The target was a bacterial peptidyl-prolyl cis-trans isomerase.

Target sequence: MAAAPTTEKLPSGVIVEHVTQGTGAQPAADDVVKVNYRGTLPNGTEFDSSAKHGGPATFPLNRVIPCWTQGVQKMKVGGKAKLTCPAATAYGERGVGPIPPNTDLTFEVELVGIVK

Starting nanobody, numbered sequentially along its chain: QVQLQESGGGLVQAGGSLRLSCAASGGSSILYAMGWFRQAPGKEREFVAASGTPPYITYYADSVRGRFTISRDNAKNTVYLEMNSLKPEDTAVYYCAAALDYSGDFDRPEDYDFWGQGTQVTVSS

The two are predicted to dock like this:
């Protein structure tokens, strides 16, 4: 097996590049997950990270942007992936805060666990 | 049930700073949006700031933009409001609020499920 990560492109255009395959459980959309993440704009500027907020984020996977809902379901606990989020699966035409309209985003995500 | 506890209020001179904290405890529910509201005597409760679900995008009322900063500590299940360049007009009881269900309208009190008891902030001229 080559050292290159395994990559999946979803019907929505979300791209999941598995950097490290997890060996644990795979979450469903209605699971509560615990992740570390770093989000960047197309120019590479970080707009947010879990490290800035004292550690991993815990949330229901079906209550976040569609990119995360779809992409994190492809991961297993212990895994790390790069998610490429078309604007339509993130913040769309309106944008929000530091994120301009119609902006594709990149997230580095580590799936730390599934809380129940 | 989820309980919210504010702290950090007090008396401060105009131009000064305060840091409010809101710790969430109780229950097994995950808190998805957290925000700050304030109410001055004789006025309606007004929006100050909110932190949404991850990635944690922050929202501010125009009256506090550039002066107040909301932040979170996930390990402590706590949200903070750093208030700088305080003005007498900022005098109010500050309430922390949290929502289990996330609608995207962070500035409406009716969309929040849990409320703290409030902490008094008084800014003297």
């Amino acid at each position: 097996m080559a050292a290159a990560p395994t990559t999946e492109k979803l019907p929505s255009g979300v791209i999941v590049e598995h950097v490290t395959q997890g060996t644990g459980a795979q979450p469903a959309a209605d699971d509560v997950v615990k992740v570390n993440y770093r989000g960047t704009l197309p120019n590479g500027t970080e707009f947010d990270s879990s490290a800035k907020h004292g550690g991993p984020a815990t949330f229901p996977l079906n209550r976040v942007i569609p990119c995360w809902t779809q992409g994190v379901q492809k991961m297993k606990v212990g895994g790390k992936a790069k998610l490429t989020c078309p604007a339509a699966t993130a913040y769309g035409e309106r944008g929000v805060g530091p994120i301009p309209p119609n902006t594709d985003l990149t997230f580095e995500v580590e799936l730390v666990g599934i809380v129940k | 049930q989820v309980q919210l506890q504010e702290s950090g209020g007090g008396l401060v001179q105009a131009g000064g700073s305060l840091r409010l904290s809101c710790a969430a405890s109780g229950g097994s529910s995950i808190l998805y949006a957290m925000g700050w509201f304030r109410q001055a005597p004789g006025k309606e409760r007004e929006f100050v700031a909110a932190s949404g679900t991850p990635p944690y995008i922050t929202y501010y009322a125009d009256s506090v933009r550039g002066r107040f900063t909301i932040s979170r500590d996930n390990a402590k299940n706590t949200v903070y409001l750093e208030m700088n360049s305080l003005k007498p007009e900022d005098t109010a009881v500050y309430y922390c609020a949290a929502a289990l269900d996330y609608s995207g309208d962070f500035d409406r009190p009716e969309d929040y499920d849990f409320w703290g008891q409030g902490t008094q902030v008084t800014v003297s001229s």

Nothing was measured in a lab: every structure and effect here is a computational prediction.

## Step 1: Thr53 and Tyr56

With the binder carrying threonine 53 to aspartate and tyrosine 56 to phenylalanine, the modelled complex appeared less stable than the starting baseline. In CDR2, Thr53 had grazed the target's Arg63 and Val64, while Tyr56 lay against target His53 and Ala57 and made a backbone hydrogen bond to Asp48. The variant could not be placed reliably, leaving both the added charge and the lost hydroxyl as suspects.

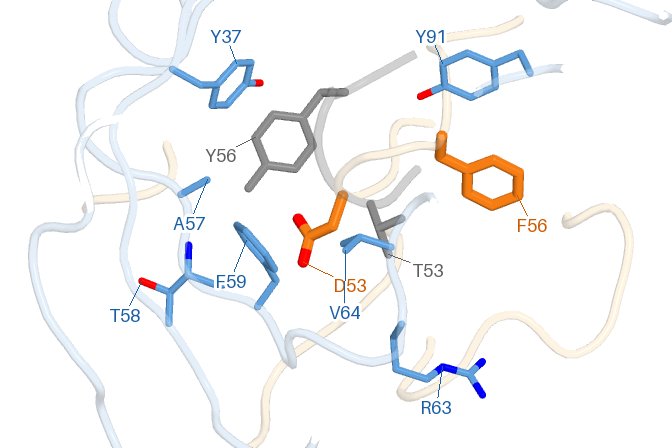
Aspartate 53 and phenylalanine 56 overlaid on the earlier pose, with old side chains gray, new ones orange and target residues, including Tyr37, Ala57 and Arg63, blue. Dashes in these pictures mark polar contacts in a single prediction; the text counts only contacts that most of the models share.

## Step 2: Pro55 and Tyr56

Following proline 55 to tyrosine and tyrosine 56 to leucine, predicted binding was sharply reduced. Pro55 had nestled among the target's Tyr37, Phe47, Trp68, Tyr91 and Phe107. No dependable pose emerged, but aromatic faces pack well against proline's compact ring, and tyrosine may have been too large.

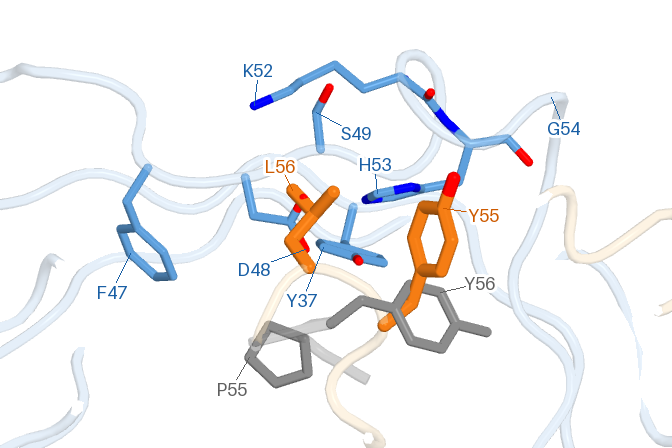
Tyrosine 55 and leucine 56 overlaid on the earlier pose, near target Tyr37, Phe47 and His53.

## Step 3: Ser28 and Ala33

Serine 28 to histidine with alanine 33 to proline was worth a look, because it improved predicted binding. Neither CDR1 position held a consistent target contact before or after, so contacts did not explain the gain. Proline may have stiffened the loop, though its effect was not isolated. Both mutations entered the baseline.

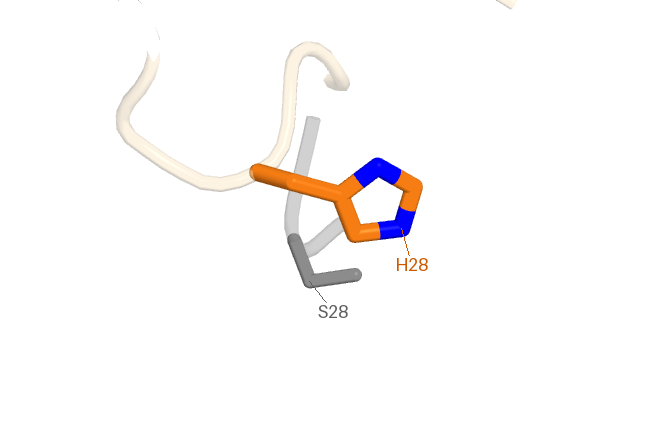
Serine 28 to histidine, with no target residue near enough to draw.

## Step 4: Tyr56 and Tyr59

With tyrosine 56 to asparagine and tyrosine 59 to histidine applied, binding was expected to be much weaker. Asn56 kept the backbone bond to target Asp48 and hydrogen-bonded to His53, but lost tyrosine's packing on Ala57 and backbone bond to Tyr37. The binder shifted, and its Pro54 also left Ala57. Position 59 had no lasting contact either way, which suggested, without proving, that the trouble lay at 56.

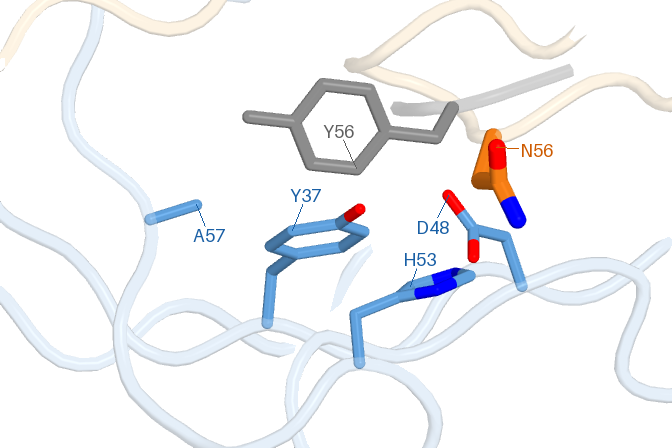
Tyrosine 56 to asparagine beside target Tyr37, Asp48, His53 and Ala57.

## Step 5: Pro55 and Asp105

The variant with proline 55 to tyrosine and aspartate 105 to tryptophan showed far poorer predicted binding. It had no trustworthy pose. Asp105 in CDR3 had made no regular target contact, so crowding of the aromatic pocket around Pro55 seemed the likelier cause.

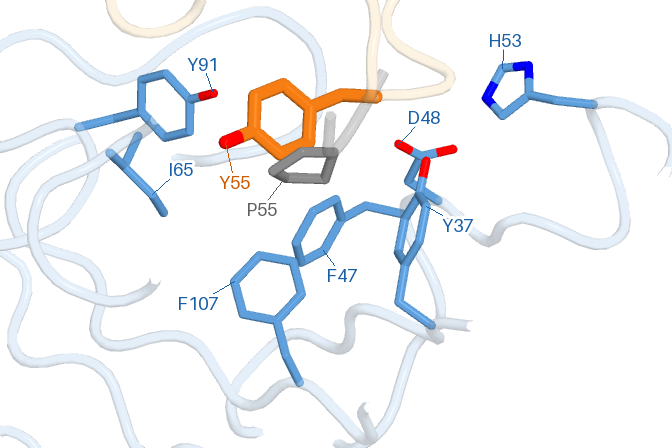
Proline 55 to tyrosine among target Tyr37, Phe47, Tyr91 and Phe107.

## Step 6: Ser29 and Leu31

Carrying serine 29 to valine and leucine 31 to aspartate, the modelled complex looked less stable than the baseline. Leu31 had formed a main-chain hydrogen bond with Thr58 on a target strand. Asp31 only brushed that residue, and Val29 lost serine's faint contact with it. The binder's Ile30 also left target Pro60, and framework Asn74 lost its main-chain bond to target His53. A disturbed CDR1 backbone may have loosened these neighbours.

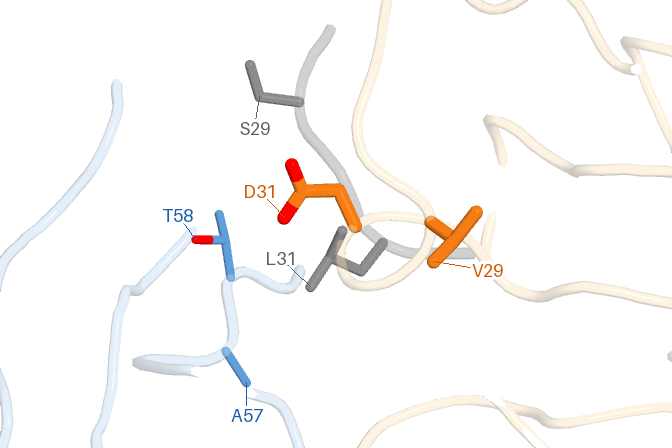
Valine 29 and aspartate 31 near target Ala57 and Thr58.

## Step 7: Ile30 and Leu31

After isoleucine 30 to serine and leucine 31 to glycine, predicted binding was greatly enhanced. Ile30 had rested on the target's Val32 and Pro60; Ser30 instead sat against Ala57 and hydrogen-bonded to the Thr58 backbone, while Gly31 kept the main-chain bond to Thr58. The binder's His28 gained packing on Thr58 and its Asn74 on Pro56, although its Tyr56 left Ala57. Smaller residues plausibly let CDR1 fit the strand's polar edge more closely. The pair was carried forward.

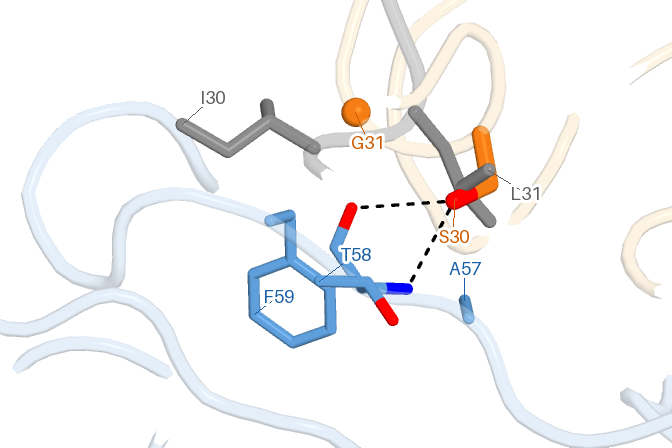
Serine 30 and glycine 31 beside target Ala57, Thr58 and Phe59, with the old binder overlaid on the new pose.

## Step 8: Ile57 and Leu100

Isoleucine 57 to phenylalanine with leucine 100 to arginine deserved attention, because it severely impaired predicted binding. Ile57 had covered the target's hydrophobic Phe47, Val96 and Pro98, and the Leu100 backbone had bonded to target Arg63. With no reliable pose, either an oversized ring or charge repulsion from Arg63 remained plausible.

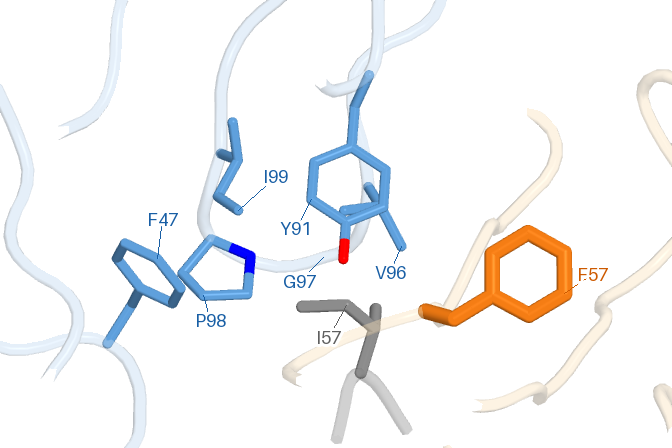
Isoleucine 57 to phenylalanine near target Phe47, Val96 and Pro98.

## Step 9: Pro55 and Tyr56

With proline 55 to tyrosine and tyrosine 56 to histidine in place, binding was predicted to fall steeply. The original pair had occupied the aromatic pocket and reached target Asp48 and His53. The variant found no convincing pose, consistent with tyrosine fitting poorly at 55, though histidine may have contributed.

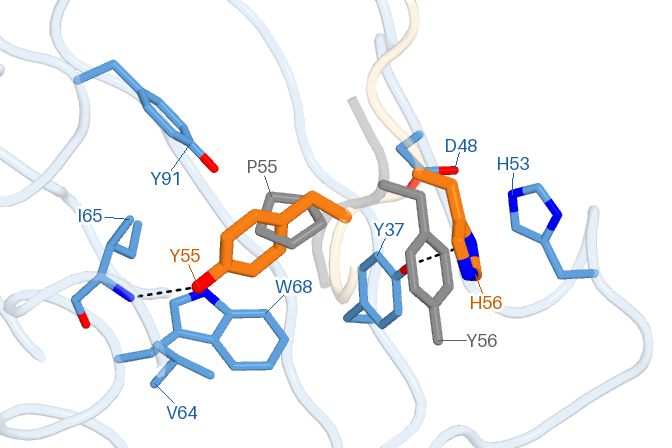
Tyrosine 55 and histidine 56 near target Tyr37, Asp48, His53 and Trp68.

## Step 10: Ser30 and Asp101

The variant with serine 30 to asparagine and aspartate 101 to threonine showed much poorer computed binding. Asn30 stayed against target Ala57 and bonded to the backbones of Pro56 and Thr58, while Thr101 lost aspartate's light contact with Arg63. Despite some new packing elsewhere, the binder's Pro54, Ile57 and Asn74 left Tyr37, Pro98 and Pro56, respectively. Extra local hydrogen bonding may have come at the expense of the wider fit.

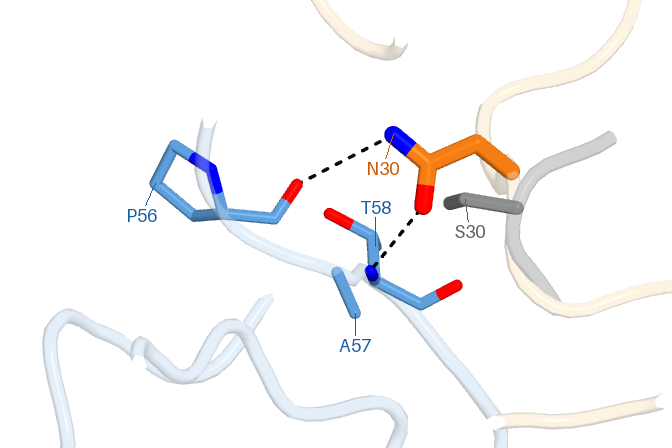
Serine 30 to asparagine beside target Pro56, Ala57 and Thr58.

## Step 11: Tyr56 and Asp101

Bearing tyrosine 56 to asparagine and aspartate 101 to glutamate, the modelled complex appeared less stable than the baseline. Asn56 retained the contacts with target Asp48 and His53 and added a hydrogen bond to Tyr37, while Glu101 no longer grazed Arg63. The binder's Pro55 and Arg72 even gained packing, so the contacts gave no clear reason for the decline.

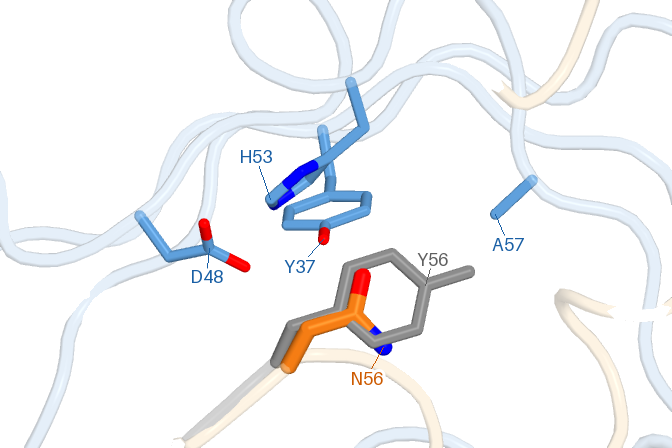
Tyrosine 56 to asparagine among target Tyr37, Asp48 and His53.

## Step 12: Gly31 and Thr53

Following glycine 31 to lysine and threonine 53 to aspartate, predicted binding dropped heavily. No credible pose remained. Lysine may have disrupted the main-chain pairing of Gly31 with target Thr58, or aspartate may have been costly to bury at 53, even with target Arg63 nearby.

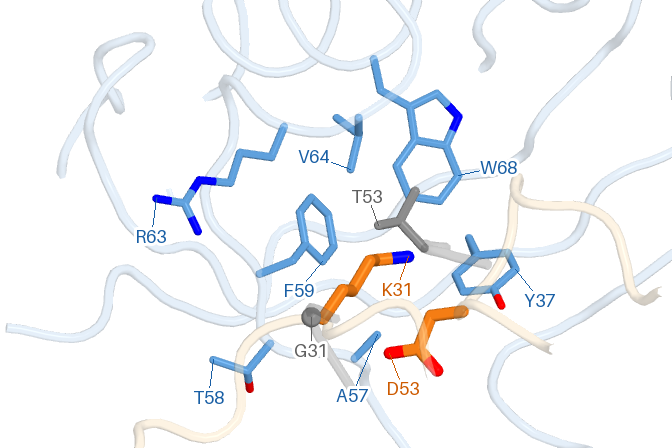
Lysine 31 and aspartate 53 overlaid on the earlier pose, near target Thr58, Arg63 and Val64.

## Step 13: Thr53 and Tyr56

Threonine 53 to isoleucine with tyrosine 56 to histidine merited a look, because it greatly weakened predicted binding. The original residues, touching target Val64 and His53 respectively, flanked the binder's Pro54 and Pro55. Replacing both might have distorted that loop tip, but the pose was too uncertain to tell.

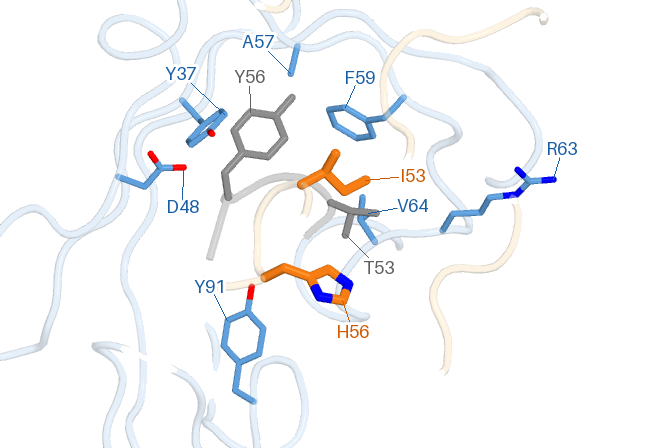
Isoleucine 53 and histidine 56 overlaid on the earlier pose, near target Asp48, Arg63 and Val64.

## Step 14: His28 and Thr53

With histidine 28 to serine and threonine 53 to isoleucine applied, binding was expected to be greatly reduced. Ile53 settled against target Val64, but Ser28 only skimmed Thr58, where histidine had packed, and the binder's Asn74 lost its packing on Pro56. The new hydrophobic contact apparently could not compensate, though neither mutation was tested alone.

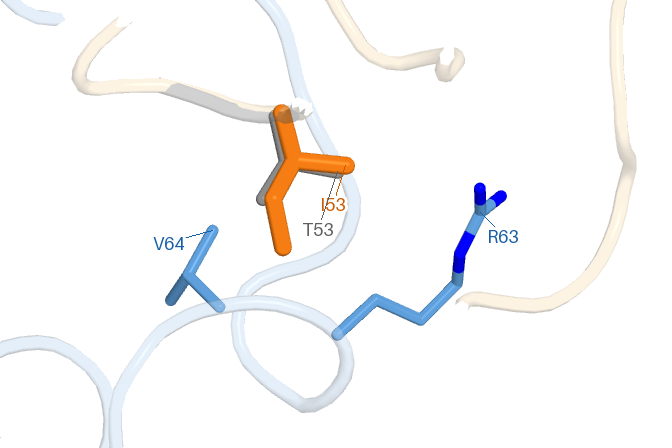
Threonine 53 to isoleucine beside target Arg63 and Val64.

## Step 15: Pro55 and Asp101

The variant with proline 55 to glutamine and aspartate 101 to proline showed far weaker predicted binding. It could not be positioned with confidence. A flexible, polar glutamine probably suited the aromatic pocket poorly, while proline at 101 removed a negative charge near target Arg63 and may have bent CDR3.

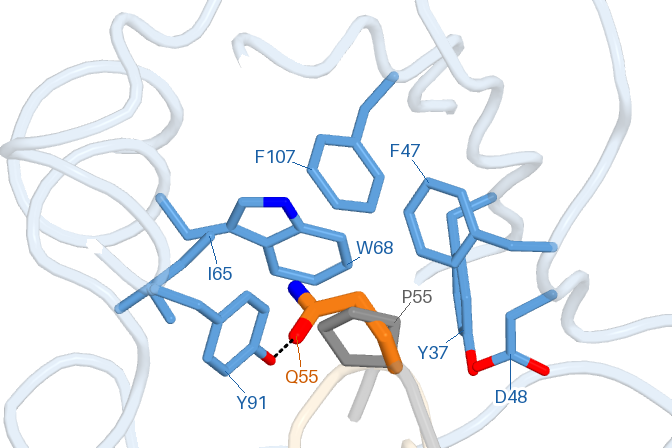
Proline 55 to glutamine among target Tyr37, Phe47, Trp68 and Phe107.

## Step 16: Pro55 and Ile57

Carrying proline 55 to tryptophan and isoleucine 57 to phenylalanine, the modelled complex appeared far less stable than the baseline. Both original residues had leaned on target Phe47, and their replacements yielded no reliable pose. The hydrophobic surface there probably lacked room for the larger rings.

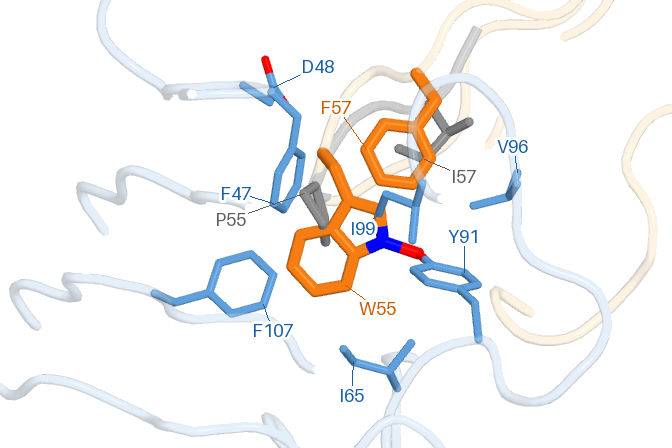
Tryptophan 55 and phenylalanine 57 near target Phe47, Tyr91 and Val96.

## Step 17: Tyr56 and Tyr102

After tyrosine 56 to arginine and tyrosine 102 to asparagine, computed binding was strongly reduced. Arg56 abandoned target Asp48 and His53 for Thr58, Phe59 and Tyr91, and position 102 traded a glancing contact with Arg63 for others around Thr58. The binder's Pro55 lost Tyr37 and Asp48, and its Ser30 lost Ala57, suggesting that the new interactions displaced more useful ones.

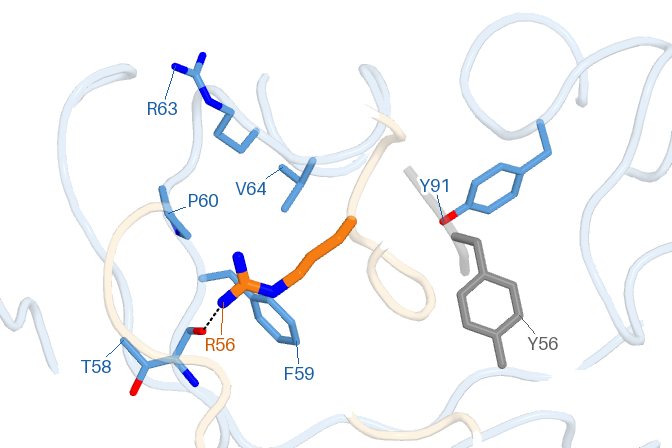
Tyrosine 56 to arginine near target Thr58, Phe59 and Tyr91, with the old binder overlaid on the new pose.

## Step 18: Ser30 and Pro55

Serine 30 to tyrosine with proline 55 to methionine was of interest, because it badly impaired predicted binding. Tyr30 lay across target Val32, Thr58 and Pro60 without serine's hydrogen bond. Met55 reached Tyr37 and Phe59 but missed Phe47, Trp68 and Phe107. The binder shifted and its Gly31 lost the bond to Thr58, so both pocket and strand seemed less well engaged.

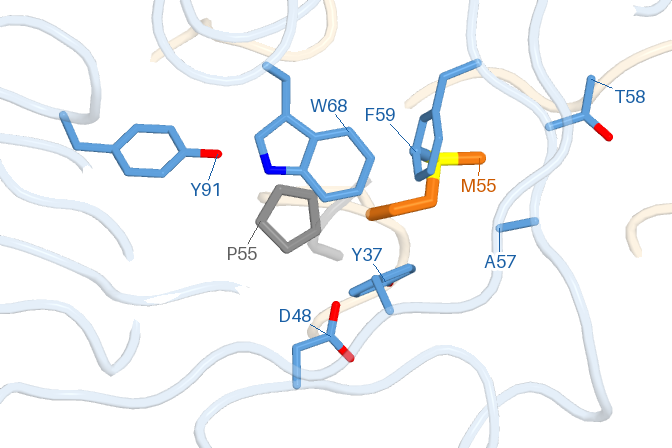
Proline 55 to methionine near target Tyr37, Phe59 and Trp68.

## What the target wants

The best design came from step 7, with a confidently modelled interface and far better predicted binding than the start. It carried serine 28 to histidine, isoleucine 30 to serine, leucine 31 to glycine and alanine 33 to proline.

Final sequence: QVQLQESGGGLVQAGGSLRLSCAASGGHSSGYPMGWFRQAPGKEREFVAASGTPPYITYYADSVRGRFTISRDNAKNTVYLEMNSLKPEDTAVYYCAAALDYSGDFDRPEDYDFWGQGTQVTVSS

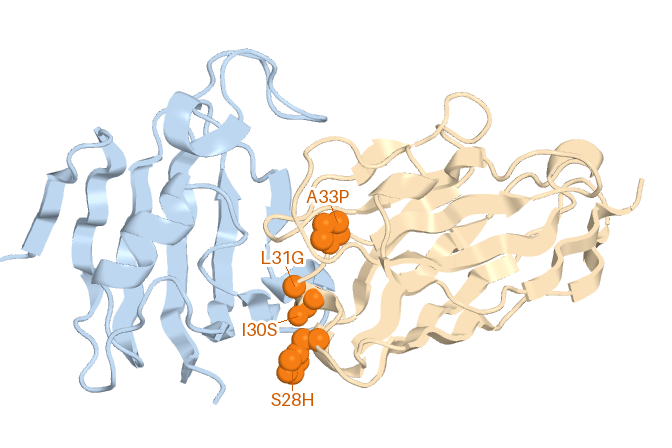
The final complex, with the target pale blue, the binder pale orange and the mutated side chains as orange spheres.

Because mutations came in pairs, preferences at single positions remained inferences. The predictions favored an intact CDR2: compact prolines at 54 and 55 in the target's aromatic pocket, tyrosine at 56 against His53 with its backbone bonded to Asp48, and aliphatic isoleucine at 57 on Phe47, Val96 and Pro98. Framework Asn74 held the target loop from His53 to Pro56, and the binder's Leu100 backbone engaged Arg63.

In CDR1, they favored a small hydrogen-bonding serine at 30 and glycine at 31 along the target's Thr58 strand, together with His28 and Pro33. They disfavored variants with bulky or flexible replacements for Pro55, phenylalanine at 57, larger residues at 30 or 31, or the tested substitutes for Thr53, Tyr56 and Asp101, even when new contacts formed.